# Side-chain replacements in a minibinder against a Desulfovibrio SRPBCC family protein

The target, an SRPBCC family protein from Desulfovibrio: MIKMSLELPVNATPQNIWRVYREFSLRKQWETDLEALELDGPFTAGVGGTFLLTGMPPIRFVLTEVQPHRCFRDVVDLAGVGQLEFGHEIFEGDGQCFVRHSISFLLKSDEITGERYAFFQKVTKDLTDVLWRLKIVAESL

The starting binder, 86 residues long: SYASLENALLSLLFFFPDGASSMSKEMVEFFLPFLKHAIKRFERMIEEDDDDDDDSAARRLEMMRNMQEALEEQLEELEEEEEEEQ

This is the structural model for those sequences.
Amino acid sequence: MIKMSLELPVNATPQNIWRVYREFSLRKQWETDLEALELDGPFTAGVGGTFLLTGMPPIRFVLTEVQPHRCFRDVVDLAGVGQLEFGHEIFEGDGQCFVRHSISFLLKSDEITGERYAFFQKVTKDLTDVLWRLKIVAESL
Amino acid sequence: SYASLENALLSLLFFFPDGASSMSKEMVEFFLPFLKHAIKRFERMIEEDDDDDDDSAARRLEMMRNMQEALEEQLEELEEEEEEEQ
């Protein structure tokens, strides 16, 4: 497994940060390439869905963890290559909220090759920009 | 954001060790749509460049088309194997 994560302090309530994840009009402001998101059911663990990103075929995902106002995780299956897991966590400490975004590549093989590492670098390239935009949106509420 | 996922997936496809012939049916069915999308995007980019005599874009498009043909051929072979194993 290869993992990258970033935490930022966010001057907003957990409830308002959760709105930024759940209300599509707000989510589009930090996930700017997201044209549509369709769930097969309620926003709960085990439920699948489809992302429609600009210039791409539809991408299937499954929610693996959902705790309202605290976290959610989703997984994209990369057929024979492995899985990508996207983590979104909200923490409180000393009267301040923090948000952690994480990307994990769960390889089908035990070996981390140069090609698989380069793939992970490309997938994680915008993680810092995405989290910054989320901070700006949440703090504007 | 998944914005860079297309380029990342295409890179994996072209660096696959034994090419299309080593891919399972599941892998071919996963990668083929992404490759087809990328081909259409490159075709449009080349058409929109009036003075494009850059051989590198044409060579990349040819590589992508050759890979599409290889994946389609592999899918055909895998489907024939399934029929024979019935």

The site includes a hydrophobic patch on the target's strands (Phe51, Leu53, Phe86), a loop from Thr54 to Pro58, a turn from Leu78 to Val81, and a helix carrying Phe119, Lys122 and Asp126. The binder meets these with its N-terminal loop and first two helices. All structures and binding outcomes here are computational estimates, and none has been measured.

Each candidate is made from the best design so far, which I call the parent sequence.

## The helix faces and the N-terminal loop

The first candidate combines Glu6→Arg, Leu12→Tyr and His37→Tyr. Binder Glu6 rests on target Met56, Leu12 on target Phe119, and His37 on target Met56 and Pro57. The mutant is predicted to bind more avidly than the parent sequence, so all three replacements carry forward.

Arg6 hydrogen-bonds to the backbone of target Thr54, Tyr12 adds contact with target Val81, and Tyr37 with target Gly55, though binder Ser4 loses its hydrogen bond to target Lys122. The larger side chains probably cover the site more fully, but their contributions cannot be separated.

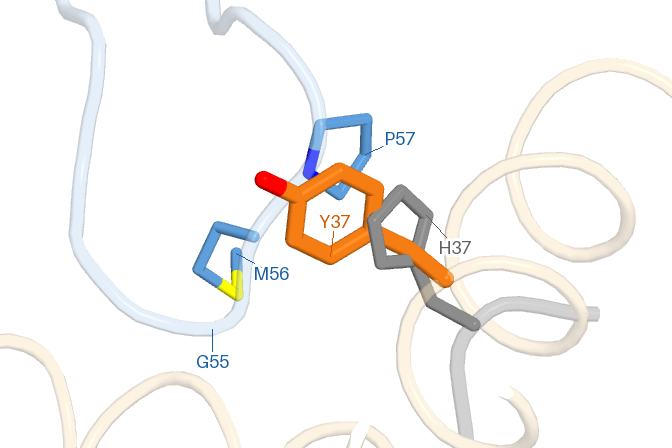
His37→Tyr beside target Gly55, Met56 and Pro57, with the old side chain gray, the new one orange and target residues blue. Dashes in these pictures mark polar contacts in a single prediction; some don't hold up in repeat predictions, and the text doesn't count them.

Next come Leu9→Gln and Phe31→Val, at residues lying against target Phe119 and Val81 respectively. In the prediction, this binder badly underperforms the parent sequence and is dropped. It has no reliable docked position. Making one hydrophobic contact polar while shrinking another plausibly undermines the interface.

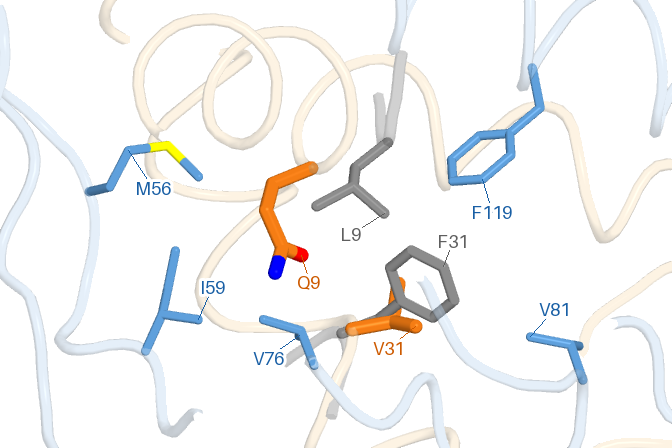
Leu9→Gln and Phe31→Val with target Met56, Val81 and Phe119.

Ser4→Gly and Glu77→Arg alter a serine that grazes the target helix around Lys122 and Asp126, and a third-helix glutamate with no lasting target contact. With this pair, computed affinity climbs, and both are kept.

Gly4 still only skims the helix and Arg77 finds no steady partner. Binder Leu5 now reaches target Phe51, while Ser1 gives up its hydrogen bond to target Asp126. Glycine may let the loop settle differently, although an effect of Arg77 cannot be excluded.

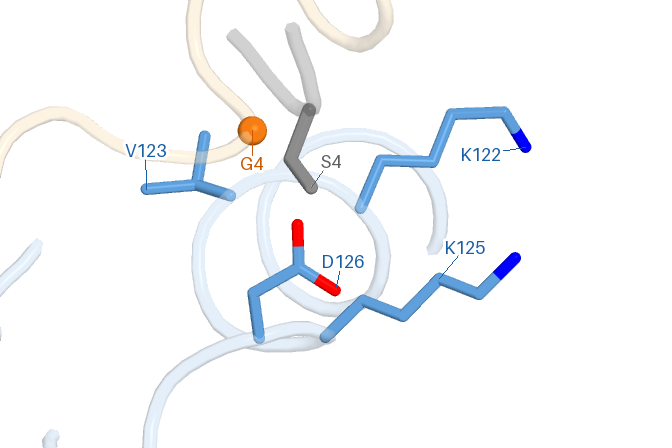
Ser4→Gly beside target Lys122, Val123, Lys125 and Asp126.

Another candidate pairs Tyr2→Leu with Glu26→Val. Tyr2 sits on the target's hydrophobic strand patch and hydrogen-bonds to target Asp74, while Glu26 touches target Ala79, near the like charge of target Asp77. The mutant is expected to bind far less avidly, and the parent sequence stays. No dependable complex emerges, so contacts cannot say which replacement is responsible.

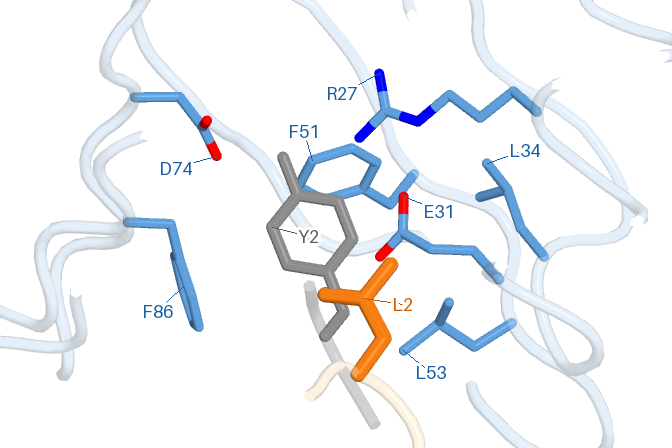
Tyr2→Leu among target Phe51, Leu53, Asp74 and Phe86.

Leu5→Val and Phe34→Arg change the leucine on target Phe51 and the ring on target Met56 and Pro57. The modelled binder falls far short of the parent sequence and is discarded. Its placement is uncertain, but a charge probably suits that nonpolar surface poorly, and valine is both shorter than leucine and less favorable in a helix.

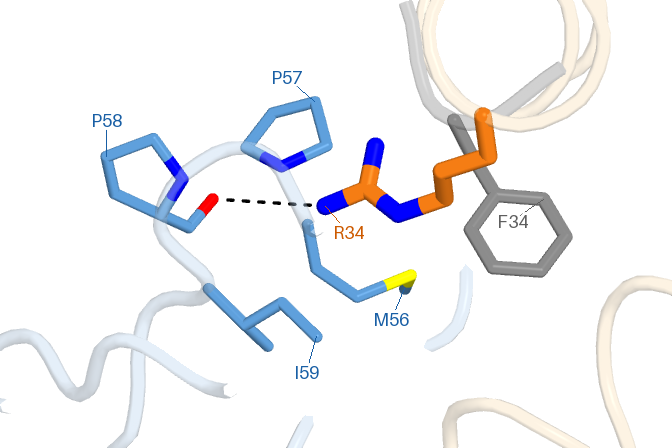
Phe34→Arg beside target Met56, Pro57, Pro58 and Ile59.

Leu5→Gly and Tyr12→Val act on that same leucine and on the tyrosine spanning target Val81 and Phe119. Predicted affinity drops, so neither is kept. Val12 retains both partners, but Gly5 has no stable target contact, and hydrogen bonds around the binder's N-terminus rearrange. Lost hydrophobic bulk and a more flexible helix are likely costs.

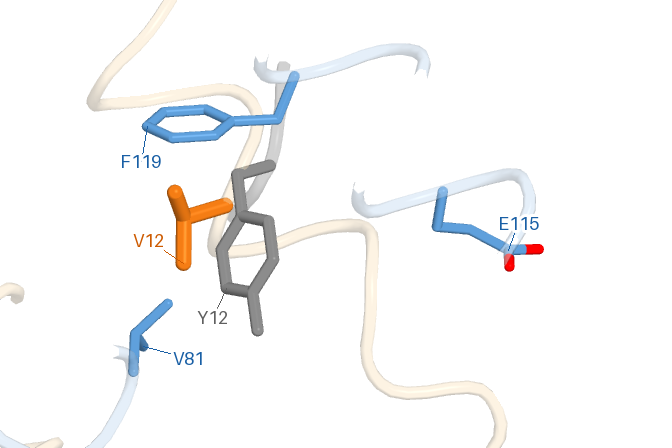
Tyr12→Val with target Val81, Glu115 and Phe119.

Ser1→Arg, Ala8→Trp and Glu26→Tyr arrive together. Ser1 touches target Val130, Ala8 nestles against target Phe119, Lys122 and Val123, and Glu26 meets target Ala79. The mutant is predicted to bind much less avidly than the parent sequence and is set aside. It adopts no convincing binding mode. Tryptophan may crowd the target helix, though all three replacements add bulk.

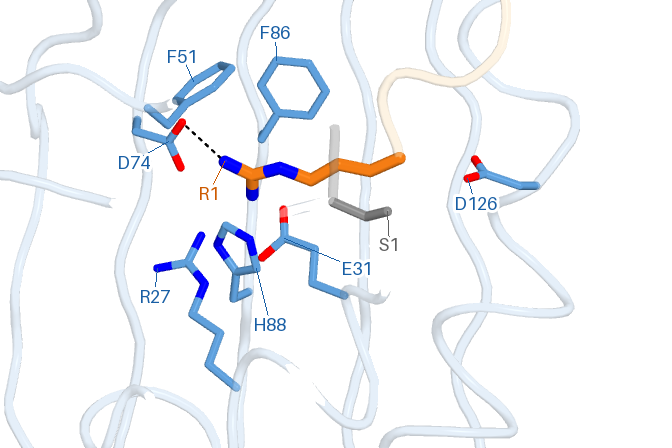
Ser1→Arg with target Arg27, Glu31, Asp74 and Asp126.

Leu5→Tyr and Arg6→Lys affect neighbors: Leu5 contacts target Phe51, and Arg6 lies on target Met56 while bonding to the Thr54 backbone. By computation, this binder greatly underperforms the parent sequence, which stands. There is no trustworthy complex to inspect. Lysine preserves the charge, so the larger, more polar tyrosine or the loss of arginine's bonding geometry could be the cause.

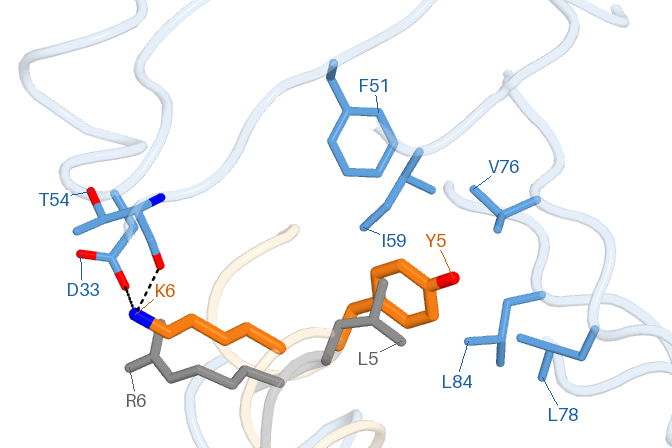
Leu5→Tyr and Arg6→Lys with target Asp33, Phe51, Thr54 and Leu78.

The next set is Gly4→Leu, Leu9→Phe and Phe34→Leu. Gly4 skims the target helix, Leu9 meets target Phe119, and Phe34 covers target Met56 and Pro57. Expected affinity falls steeply, and the set is dropped. The binder cannot be placed with confidence. Since every new side chain is hydrophobic, shape seems to matter as well as nonpolar character.

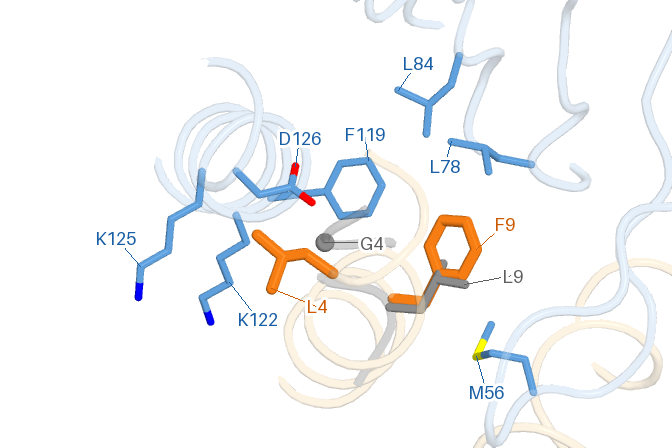
Leu9→Phe and Gly4→Leu with target Met56, Phe119, Lys122 and Asp126.

## Between the strand patch and the target helix

Tyr2→Val, Ala3→Phe and Ala8→Lys replace the ring on the target's strand patch, an alanine on target Asp126, and the alanine against target Phe119, Lys122 and Val123. The mutant is predicted to bind less avidly than the parent sequence and is not kept.

Val2 stays on the patch without the bond to target Asp74, Phe3 reaches target Asp33 and Val130, and Lys8 forms a salt bridge with target Asp126 but leaves Phe119. Binder Leu5 also loses target Phe51, and Arg6 its bond to target Thr54. The new interactions apparently do not repay those losses.

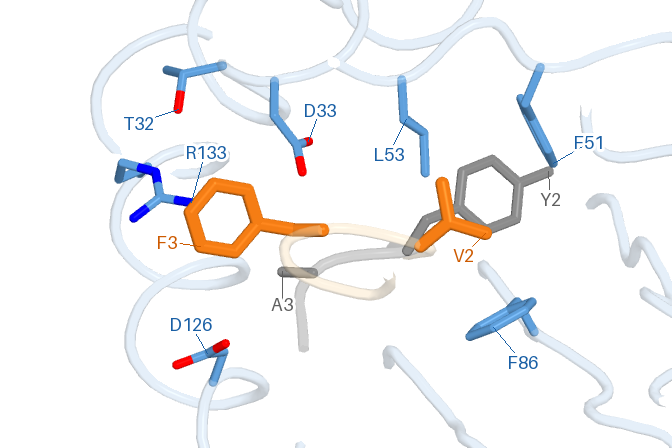
Tyr2→Val and Ala3→Phe with target Asp33, Phe51, Leu53, Phe86 and Asp126.

Asn7→Gln, Tyr12→Ile and Phe30→Lys follow. Asn7 brushes target Lys122, Tyr12 bridges target Val81 and Phe119, and Phe30 covers target Leu78 and Ala79. This binder is computed to perform far below the parent sequence and is rejected. Its docking is unresolved, but removing aromatic rings from two nonpolar contacts is a plausible explanation.

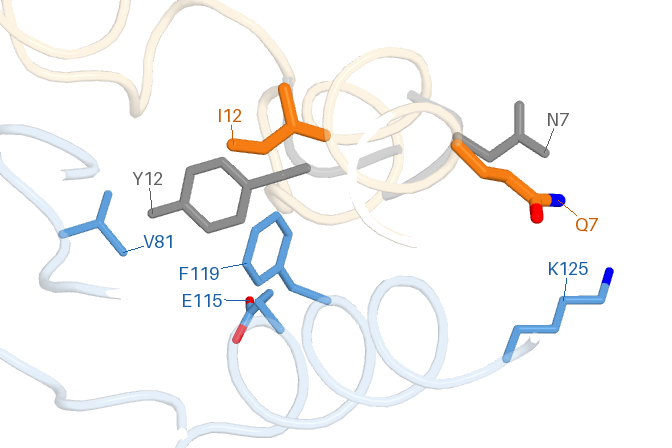
Tyr12→Ile and Asn7→Gln with target Val81, Glu115, Phe119 and Lys125.

Tyr2→Leu now appears with Pro33→Leu. Tyr2 occupies the strand patch, bonding to target Asp74 and, through its backbone, target Glu31, while Pro33 touches target Pro57. With these replacements, predicted affinity rises, and this becomes the parent sequence.

Leu2 keeps the patch without either hydrogen bond, Leu33 stays on target Pro57, and binder Leu5 moves from target Phe51 to Met56. Hydrophobic contact may suffice at position 2, and removing proline may steady the second helix. Since Leu2 is acceptable here, suspicion for its earlier failure shifts toward its companion, Glu26→Val.

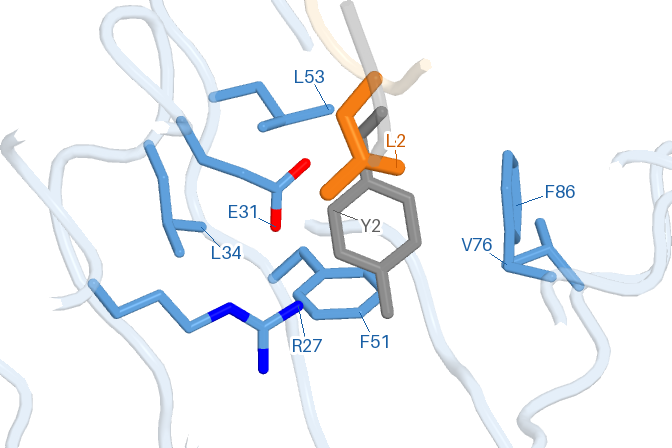
Tyr2→Leu among target Glu31, Phe51, Leu53 and Phe86.

Ala3→Ser and Phe15→Ala change residues in only glancing contact, Ala3 with target Asp33 and Asp126, and Phe15 with target Glu115. The mutant is expected to bind more avidly than the parent sequence, and both carry forward.

Ser3 rests on target Asp33 and hydrogen-bonds to target Asp126. Ala15 remains peripheral, while binder Tyr12 gains target Arg116. A small hydroxyl plausibly suits this acidic spot, though trimming Phe15 may also help.

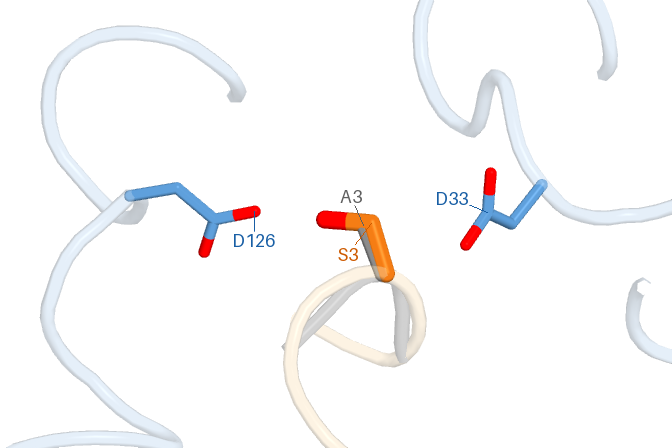
Ala3→Ser with target Asp33 and Asp126.

## The second helix and its neighbors

Arg41→Tyr is made alone, at a residue touching target Gly55. The modelled binder outperforms the parent sequence and takes its place. Tyr41 lies against both Thr54 and Gly55 of the target. Here the gain belongs to one replacement, probably because a flat ring covers this stretch of loop better than a flexible, charged chain.

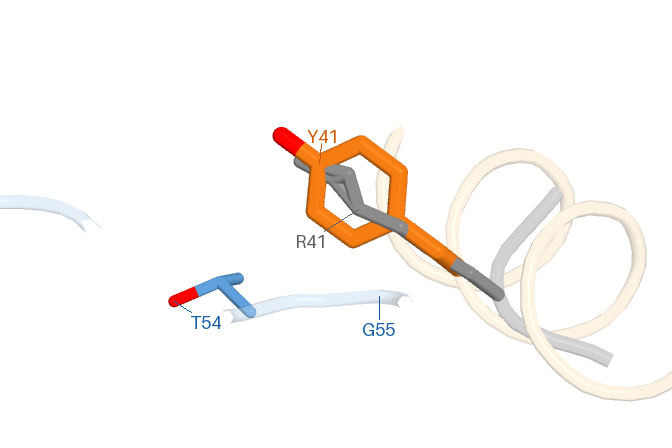
Arg41→Tyr beside target Thr54 and Gly55.

Glu43→Gln and Glu84→Ala neutralize binder residues with no persistent target contact. Computed affinity is roughly preserved, and the parent sequence stays. Neither new residue engages the target, which likely explains the indifference.

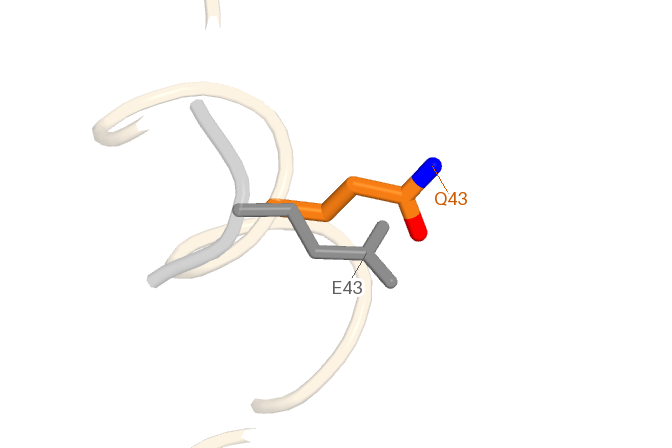
Glu43→Gln, with no target residue near enough to draw.

Tyr12→Ile is then paired with Phe34→Gln. Tyr12 now contacts target Val81, Glu115, Arg116 and Phe119, and Phe34 lies on target Met56. The mutant is predicted to bind far less avidly than the parent sequence and is dropped.

Ile12 keeps only target Phe119, and Gln34 touches target Pro57 instead of Met56. Binder Leu2 also loses target Phe86, and Leu5 trades target Met56 for Phe86. The two rings likely supply packing that these substitutes cannot, though their shares are unknown.

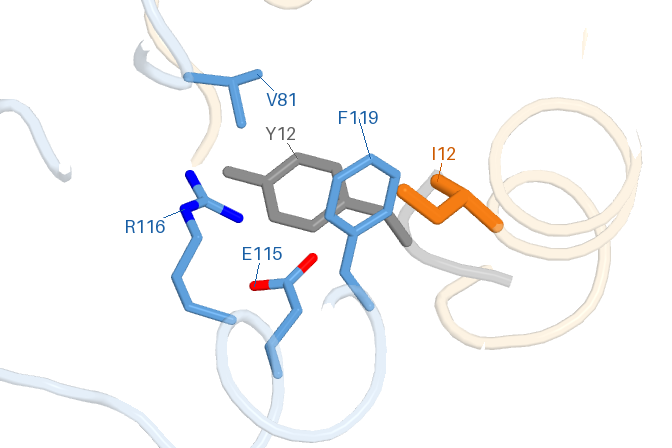
Tyr12→Ile with target Val81, Glu115, Arg116 and Phe119.

Tyr12→Phe and Tyr37→Ile alter that same tyrosine and the one lying along target Met56, Pro57 and Pro58. In the prediction, this binder performs much like the parent sequence, which is retained.

The binder shifts, putting Phe12 against target Glu115, Ala118, Phe119 and Lys122, while Ile37 only grazes target Pro57. Broad aromatic contact at position 12 may offset the thinner coverage of the loop.

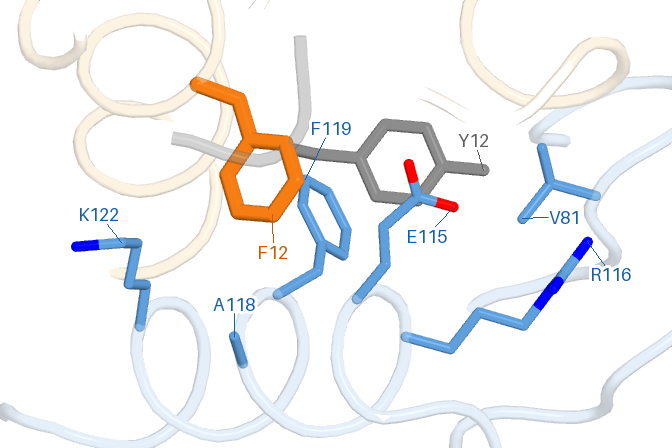
Tyr12→Phe with target Glu115, Ala118, Phe119 and Lys122.

Leu9→Lys and Glu26→Trp replace the residues on target Phe119 and Ala79 respectively. Predicted affinity falls sharply, and neither is adopted. No credible bound arrangement is found. Placing a charge against target Phe119 is probably costly, and the bulky tryptophan may contribute.

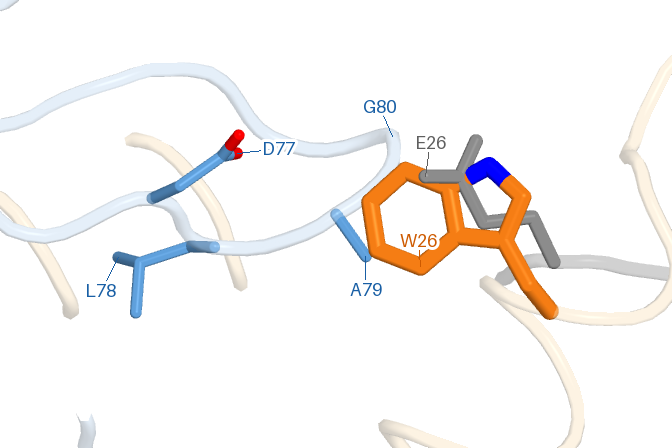
Glu26→Trp, laid onto the earlier design's pose, beside target Asp77, Leu78, Ala79 and Gly80.

## The whole interface

The best design is the Arg41→Tyr candidate, which is predicted to bind far better than the starting binder. It also carries Tyr2→Leu, Ala3→Ser, Ser4→Gly, Glu6→Arg, Leu12→Tyr, Phe15→Ala, Pro33→Leu, His37→Tyr and Glu77→Arg, and its interface is modelled with confidence.

Its sequence is: SLSGLRNALLSYLFAFPDGASSMSKEMVEFFLLFLKYAIKYFERMIEEDDDDDDDSAARRLEMMRNMQEALEEQLERLEEEEEEEQ

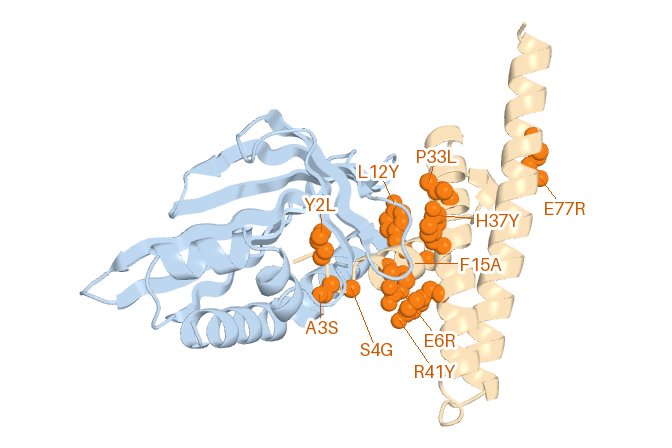
The final complex, with the target pale blue, the binder pale orange and side chains that differ from the start as orange spheres.

The predictions favor a closely fitted hydrophobic surface supported by hydrogen bonds. At the binder's N-terminus, that means Leu2 on target Phe51, Leu53 and Phe86, a small polar Ser3 by target Asp126, and glycine at position 4. In the first helix, they favor Leu5, a compact Ala8, Leu9 and an aromatic residue at 12 around target Phe119, with Arg6 reaching the backbone of target Thr54. In the second helix, Phe30 and Phe31 cover the target's Leu78 to Val81 turn, while Leu33, Phe34, Tyr37 and Tyr41 line its Thr54 to Pro58 loop.

They disfavor polar or charged side chains at binder positions 9, 30 and 34, bulk at 4 and 8, valine or isoleucine at 12, and departures from Leu5. Every candidate replacing Glu26 with a hydrophobic or aromatic residue also fares far worse. All these warnings come from combined replacements, so they mark positions to treat cautiously without establishing the cost of any single change.